Student: The target is an XRE family transcriptional regulator from Bacteroidales: MNSEKDYPADTKKLRDYMFNLRYCEYNTTRKLLVEACMVPGYTFNNWLSGTARIPELAKQKINEVTGKQIF

The starting nanobody, numbered sequentially along its chain, is: QVQLVESGGGPVEAGGSLRLSCAASGRTDNILFMAWFRQAPGKEREFLSVLNLYHGGTSIADSVKGRFTMSRDPAKITVYLQMNGLKPEDTAVYYCAAKDIFGDVDPDDPSSYGDWGQGTQVTVSS

Structure prediction before any mutation:
Amino acid sequence: MNSEKDYPADTKKLRDYMFNLRYCEYNTTRKLLVEACMVPGYTFNNWLSGTARIPELAKQKINEVTGKQIF
Amino acid sequence: QVQLVESGGGPVEAGGSLRLSCAASGRTDNILFMAWFRQAPGKEREFLSVLNLYHGGTSIADSVKGRFTMSRDPAKITVYLQMNGLKPEDTAVYYCAAKDIFGDVDPDDPSSYGDWGQGTQVTVSS
Repeated sequence: MNSEKDYPADTKKLRDYMFNLRYCEYNTTRKLLVEACMVPGYTFNNWLSGTARIPELAKQKINEVTGKQIF
Repeated sequence: QVQLVESGGGPVEAGGSLRLSCAASGRTDNILFMAWFRQAPGKEREFLSVLNLYHGGTSIADSVKGRFTMSRDPAKITVYLQMNGLKPEDTAVYYCAAKDIFGDVDPDDPSSYGDWGQGTQVTVSS
């Protein structure tokens, strides 16, 4: 197994935030975070699936733009 | 590669009840939603209900609210549609669908779902 899958806590935190959003908020929030982090959508997908580590600056930006302590 | 298998359809008299089941197998790790749709002859697919597999919450279409209820078996990736007070207008092929965690979420849009079952026929006689 790839050792990069050993950061499941950050994946779970992002999933807990995103997958508990109301349906009407999900697409807008996803767009906001993708734009704020300046990443392609597939990178955000990889954060949600846990196949890529979430960078520290991205975690800071996500907390900032959502106004929540997700990370 | 997610396989969805519906069951529980069949003939039923008006006012009766049926319980549909949909079992998911294969790569189920990244399924976010499972949903029920139906398609009557000559009509477009109609959204009925969706269940969020992450927290168990459901949403149901106004047209069947109070008569249909969606639920799940948390021990396996299986969802149910309990249909009560059936009317001849409910006659249709009922489909199970699955949406993964990627991309946008439009739960009532059939094009959002990447995996579909074969459908099960429900026929309500008067």

Every structure and binding outcome here comes from computation, not from experiment.

The first candidate is L32->V + K99->T + I101->Y. Binder L32 rests on target F19, I101 lies against target F19, L48 and S49, and K99 has no steady partner. What happens?

Tutor: Predicted affinity falls sharply, and no reliable binding arrangement emerges. Altering both side chains at F19 may spoil a hydrophobic fit, but the three effects can't be separated. The starting design remains the reference.

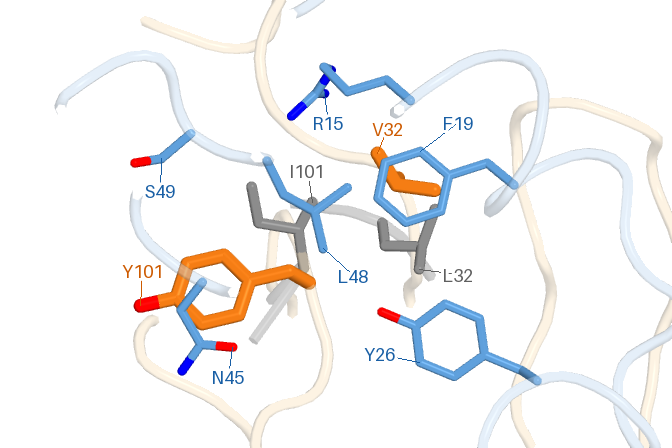
I101->Y and L32->V, with old side chains in gray and new ones in orange, appear beside target R15, F19, Y26, N45, L48 and S49 in blue. Only one of the repeated predictions is pictured each time, with dashes for its possible hydrogen bonds; the text counts only contacts that most of the models share.

Student: What about I101->S alone, in CDR3, where the isoleucine meets target F19, L48 and S49?

Tutor: It is predicted to bind much more weakly, with no clear placement. Serine is small and polar, so it probably can't cover the nonpolar surface of F19 and L48.

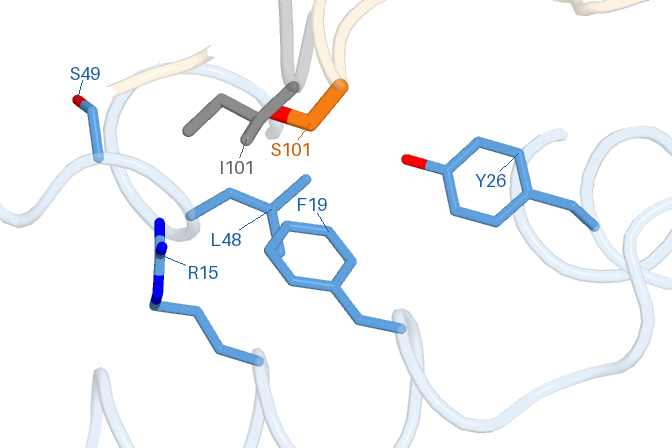
I101->S is shown with target R15, F19, Y26, L48 and S49.

Student: Next door, binder F102 lies against target N45 and S49. How does F102->R fare?

Tutor: It is less likely to bind, by the model, and its contacts are uncertain. Although those partners are polar, they may suit a flat ring better than a flexible, charged chain.

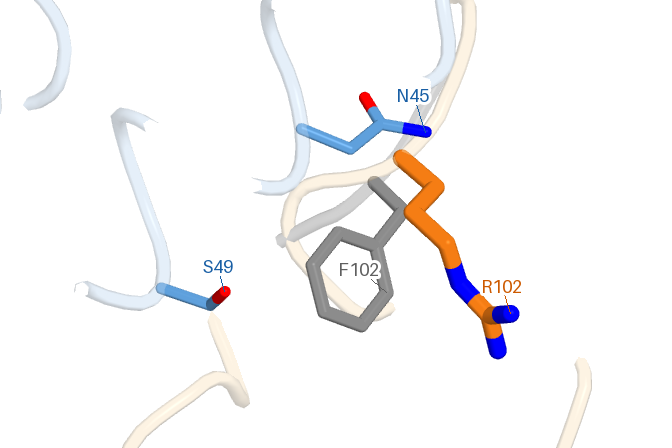
F102->R is shown beside target N45 and S49.

Student: Binder G103 only grazes target Y26, R30 and N45. What does G103->T do?

Tutor: Predicted affinity falls, without a dependable structure to say why. There may be little room here, or the loop may need glycine's backbone freedom.

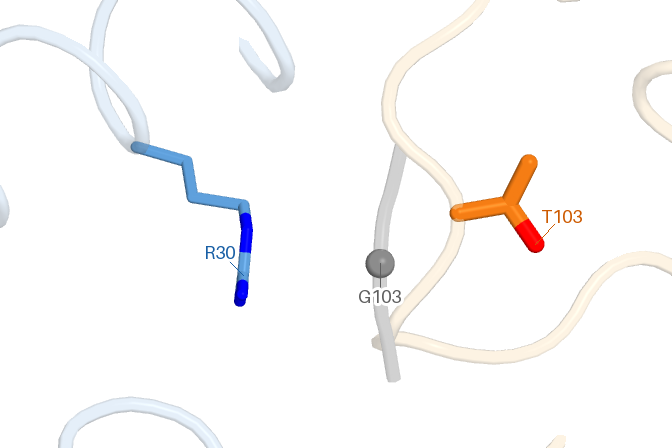
G103->T appears next to target R30.

Student: Then comes I101->V + D104->E + V105->Y. I101 covers the target's F19 patch, D104 touches target N27, and V105 rests on target Y26 while its backbone hydrogen-bonds to N27.

Tutor: This candidate is much less likely to bind, by the model, and has no settled position. Trimming the isoleucine could leave a gap, and tyrosine could crowd Y26, but neither is tested alone.

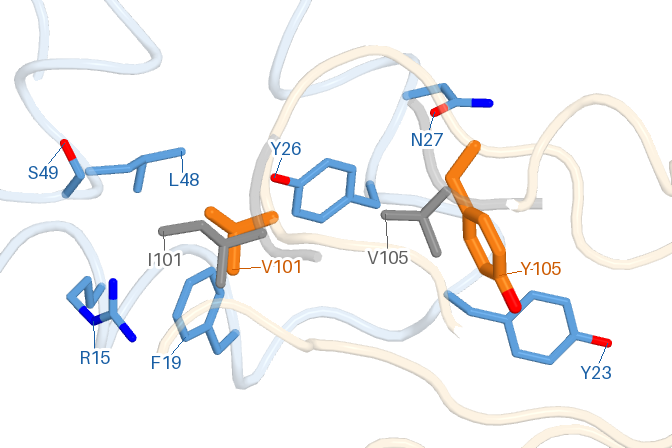
I101->V and V105->Y are drawn with target R15, F19, Y23, Y26, N27, L48 and S49.

Student: And N30->Y + H55->Q + I101->Q? Binder N30 hydrogen-bonds to target R15, H55 touches target N20, and I101 sits on the same patch.

Tutor: Predicted affinity drops steeply, leaving no trustworthy contacts. Glutamine puts a polar group at 101, as serine does, which may be enough, though the other changes could contribute.

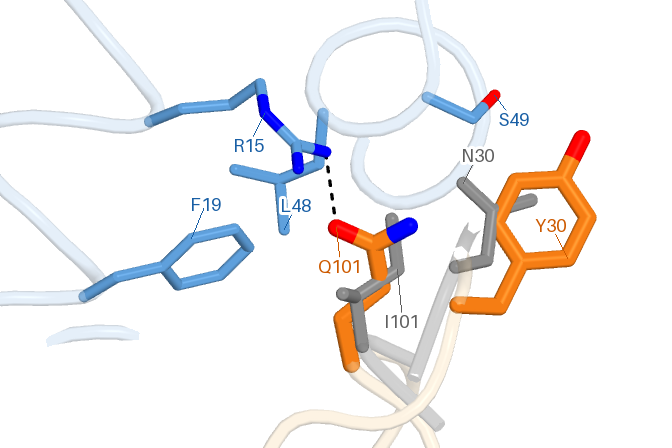
I101->Q and N30->Y appear with target R15, F19, L48 and S49.

Student: How about V105->T, at the residue that leans on target Y26 and bonds to target N27?

Tutor: It is predicted to bind more weakly. The backbone bond survives, but 105 no longer rests on Y26 and the nanobody shifts. Binder L32 now touches Y26, the I101 backbone bonds to it, and binder S59 meets target Y23. Meanwhile, N30 loses target R15 and D104 loses N27. Threonine has valine's shape with a hydroxyl replacing a methyl, so this spot seems to prefer a nonpolar group.

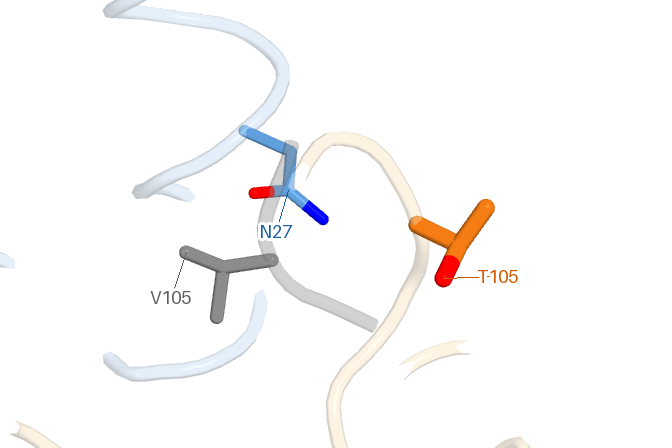
V105->T is shown near target N27, with the old binder laid onto the new pose.

Student: Binder V50 and P107 both touch target Y23, while G103 hardly reaches the target. What of V50->D + G103->D + P107->Y?

Tutor: The model makes binding far less likely and offers no firm arrangement. Burying a charge beside Y23 could be costly, as could replacing the loop's glycine and proline.

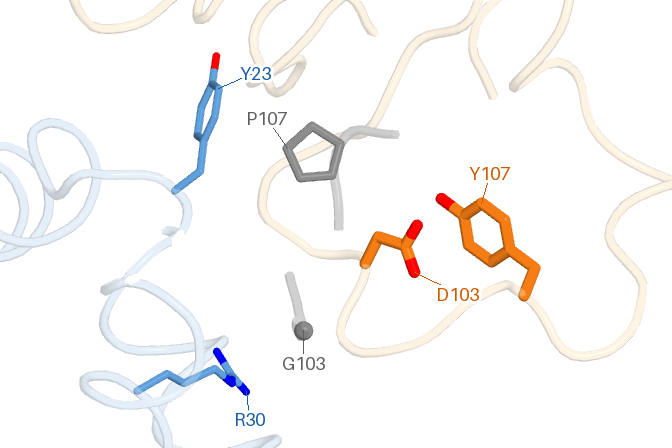
P107->Y and G103->D appear with target Y23 and R30, with the variant laid onto the earlier design's pose.

Student: F33->V + F102->L replaces two binder rings, one on target Y23 and the other on target N45 and S49. What follows?

Tutor: A large fall in predicted affinity, with the geometry unresolved. Both replacements are hydrophobic but smaller, suggesting that ring size or shape matters at one site or both.

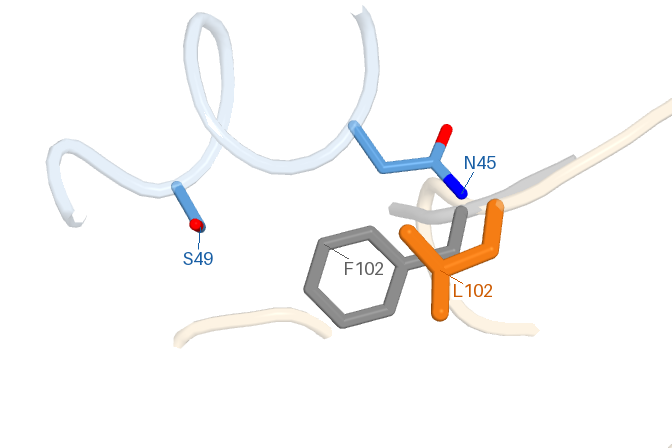
F102->L is drawn beside target N45 and S49.

Student: What does L32->I do to the CDR1 contact with target F19?

Tutor: The candidate is predicted to bind more weakly and can't be placed reliably. The two side chains are isomers, so branching nearer the backbone probably fits less well.

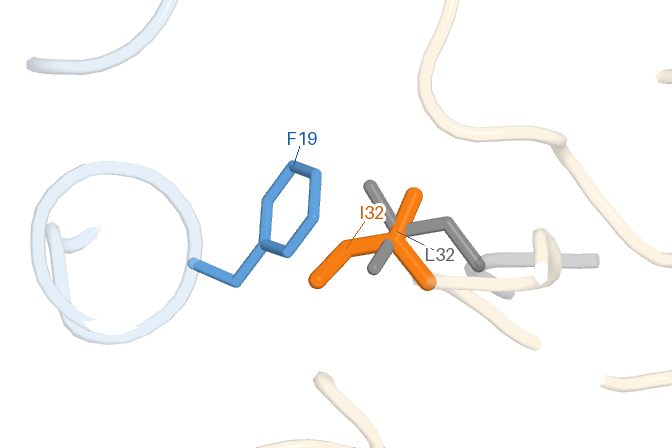
L32->I appears beside target F19.

Student: And L32->R + H55->Y, where the old residues meet target F19 and N20, respectively?

Tutor: Much weaker binding is predicted, with no clear interface. Arginine's charge may be unwelcome at F19, but tyrosine's share is unknown.

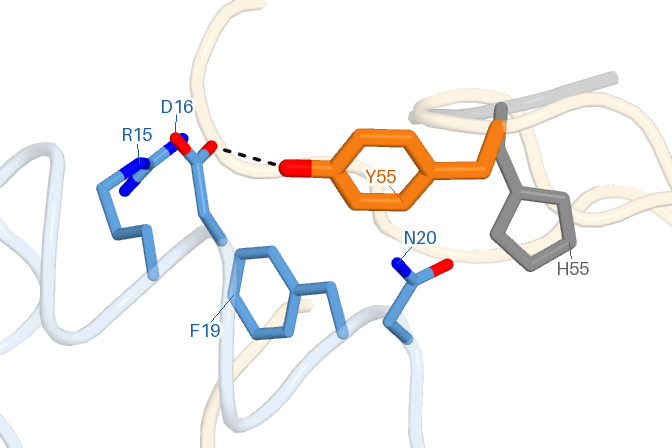
H55->Y is shown with target R15, D16, F19 and N20.

Student: Next is G103->F + V105->A. The glycine skims the target, and the valine contacts target Y26 and N27.

Tutor: Predicted affinity declines, and the new contacts are undetermined. Both changes echo earlier candidates: bulk at 103 may strain the loop, and alanine offers Y26 less nonpolar surface.

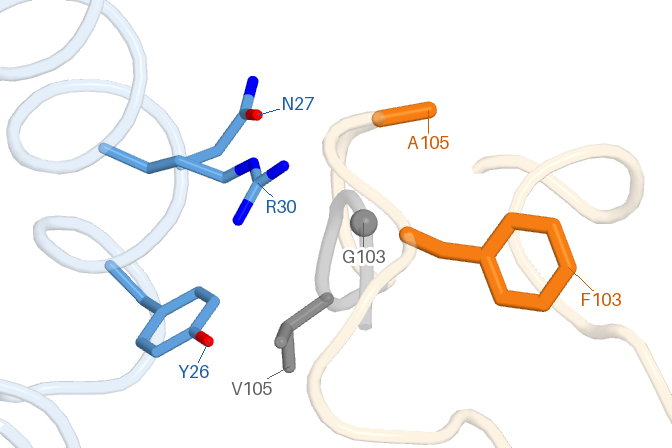
G103->F and V105->A appear with target Y26, N27 and R30.

Student: What about V50->W + G103->Q + D104->L, which alters that glycine and the contacts with target Y23 and N27?

Tutor: It is far less likely to bind, by the model, and no convincing complex emerges. Tryptophan may be too large beside Y23, though losing the glycine or aspartate could also matter.

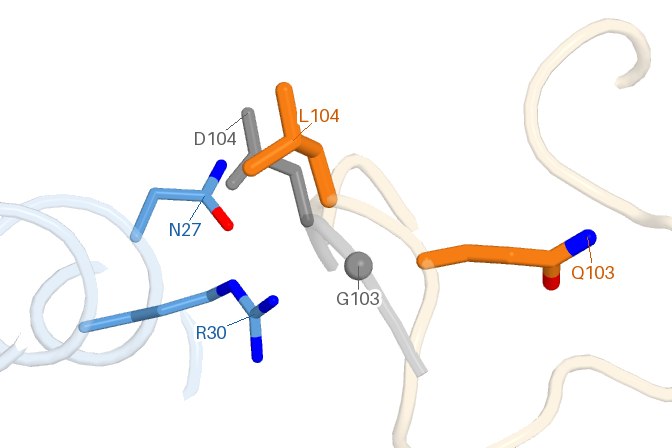
D104->L and G103->Q are drawn near target N27 and R30.

Student: Binder N52 hydrogen-bonds to the backbone of target F19, and F102 covers target N45 and S49. How does N52->Y + F102->L do?

Tutor: Predicted affinity falls a long way, with no secure placement. A bulky ring probably can't reproduce asparagine's short-range bond, and leucine may cover less surface at 102.

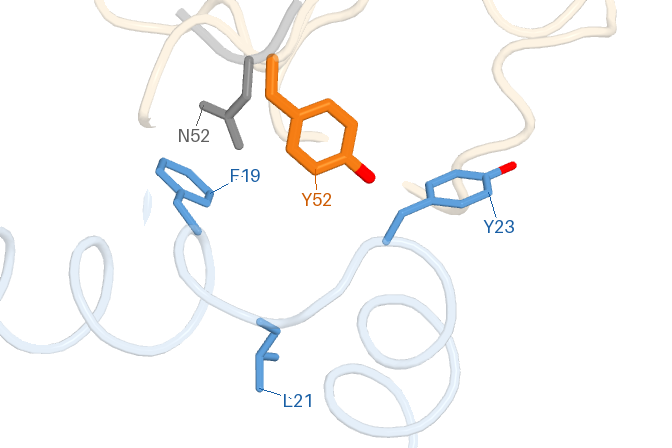
N52->Y is shown with target F19, L21 and Y23.

Student: Next is L32->Y + V50->L + D104->Q. The old residues touch target F19, Y23 and N27, respectively.

Tutor: This candidate is predicted to bind much more tightly and becomes the reference. Binder Y32 spans target F19, Y23 and Y26, while L50 keeps Y23 and Q104 keeps N27. Y23 also gains a hydrogen bond from binder N52 and contact with V105. The new ring plausibly fills out an aromatic cluster, but the longer side chain at 50 and the lost charge at 104 may share the credit.

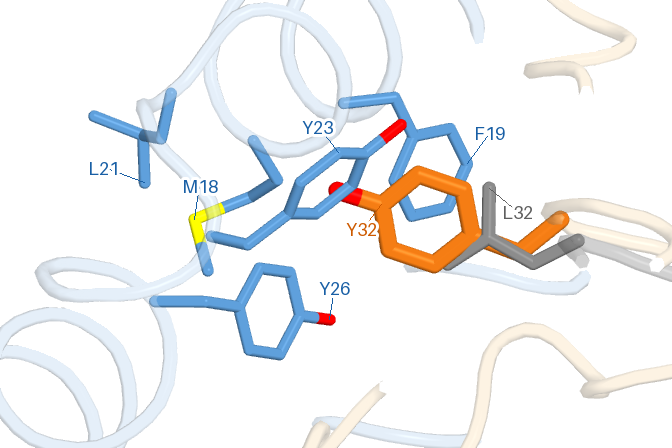
L32->Y appears with target M18, F19, L21, Y23 and Y26.

Student: In that reference, binder S59 in CDR2 just brushes target Y23. What does S59->I do?

Tutor: Predicted affinity rises, and the change is carried forward. I59 settles against Y23 and the nanobody shifts. Binder D29 gains a hydrogen bond to target Y7, Y32 gains one to the target's L21 backbone, and I101 reaches target M18. In exchange, Y23 loses its contacts with Y32 and F33 and its bond to N52. A larger nonpolar side chain probably covers Y23 better, though the rearrangement may contribute too.

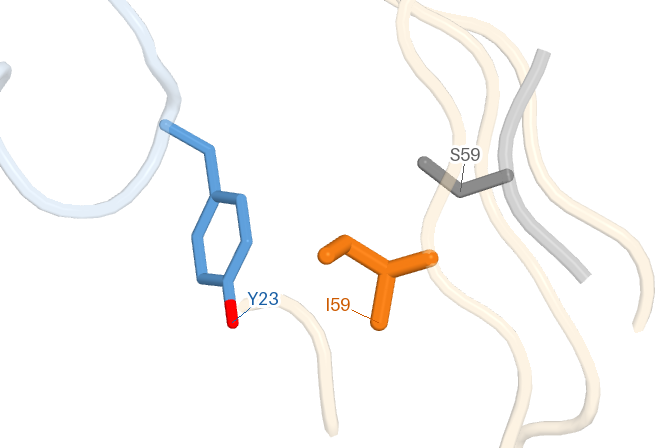
S59->I is shown beside target Y23.

Student: And N52->Q + I59->L? N52 now bonds to the target backbone at F19 and L21, and I59 rests on Y23.

Tutor: Tighter binding is predicted, making this the reference. Q52 bonds to the backbone of target L21 and Y23 and lies against R22 and Y23. L59 stays on Y23, and binder Y32 and F33 return to it. Glutamine's extra carbon may give its amide a better reach, but the leucine's effect isn't separated.

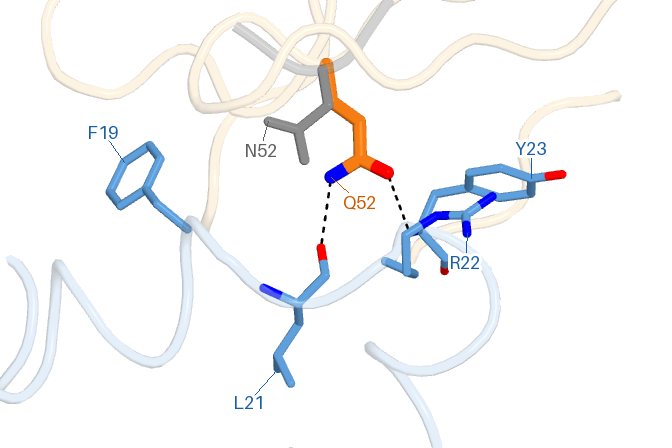
N52->Q is drawn with target F19, L21, R22 and Y23.

Student: Which design is best overall?

Tutor: That one, carrying L32->Y + V50->L + N52->Q + S59->L + D104->Q. It is predicted to bind far more tightly than the start, with a confidently modelled interface. Its sequence is: QVQLVESGGGPVEAGGSLRLSCAASGRTDNIYFMAWFRQAPGKEREFLSLLQLYHGGTLIADSVKGRFTMSRDPAKITVYLQMNGLKPEDTAVYYCAAKDIFGQVDPDDPSSYGDWGQGTQVTVSS

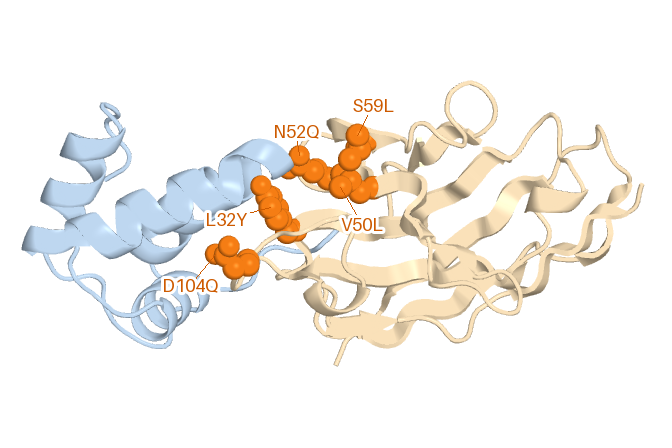
The whole final complex shows the target in pale blue and the binder in pale orange, with side chains that differ from the start as orange spheres.

Student: So what does this target want from a binder?

Tutor: The predictions favor covering the target's aromatic F19, Y23 and Y26. On the binder, that means a tyrosine at 32 touching all three, with nonpolar F33, L50 and L59 around Y23. In CDR3, they favor isoleucine at 101 against target M18, F19, Y26 and L48, phenylalanine at 102 against target N45, L48 and S49, glycine at 103, and valine at 105 on Y26.

Hydrogen bonds complete the modelled interface: binder Y32 and Q52 reach the backbone of target residues 21 to 23, while binder D29, N30 and Y54 engage target Y7, R15 and D16.

The predictions disfavor serine at 101, arginine at 102, threonine at 103 or 105, and isoleucine at 32. Charge at 32 or 50 and large rings at 50 or 52 also look unfavorable, though that evidence comes only from combined changes.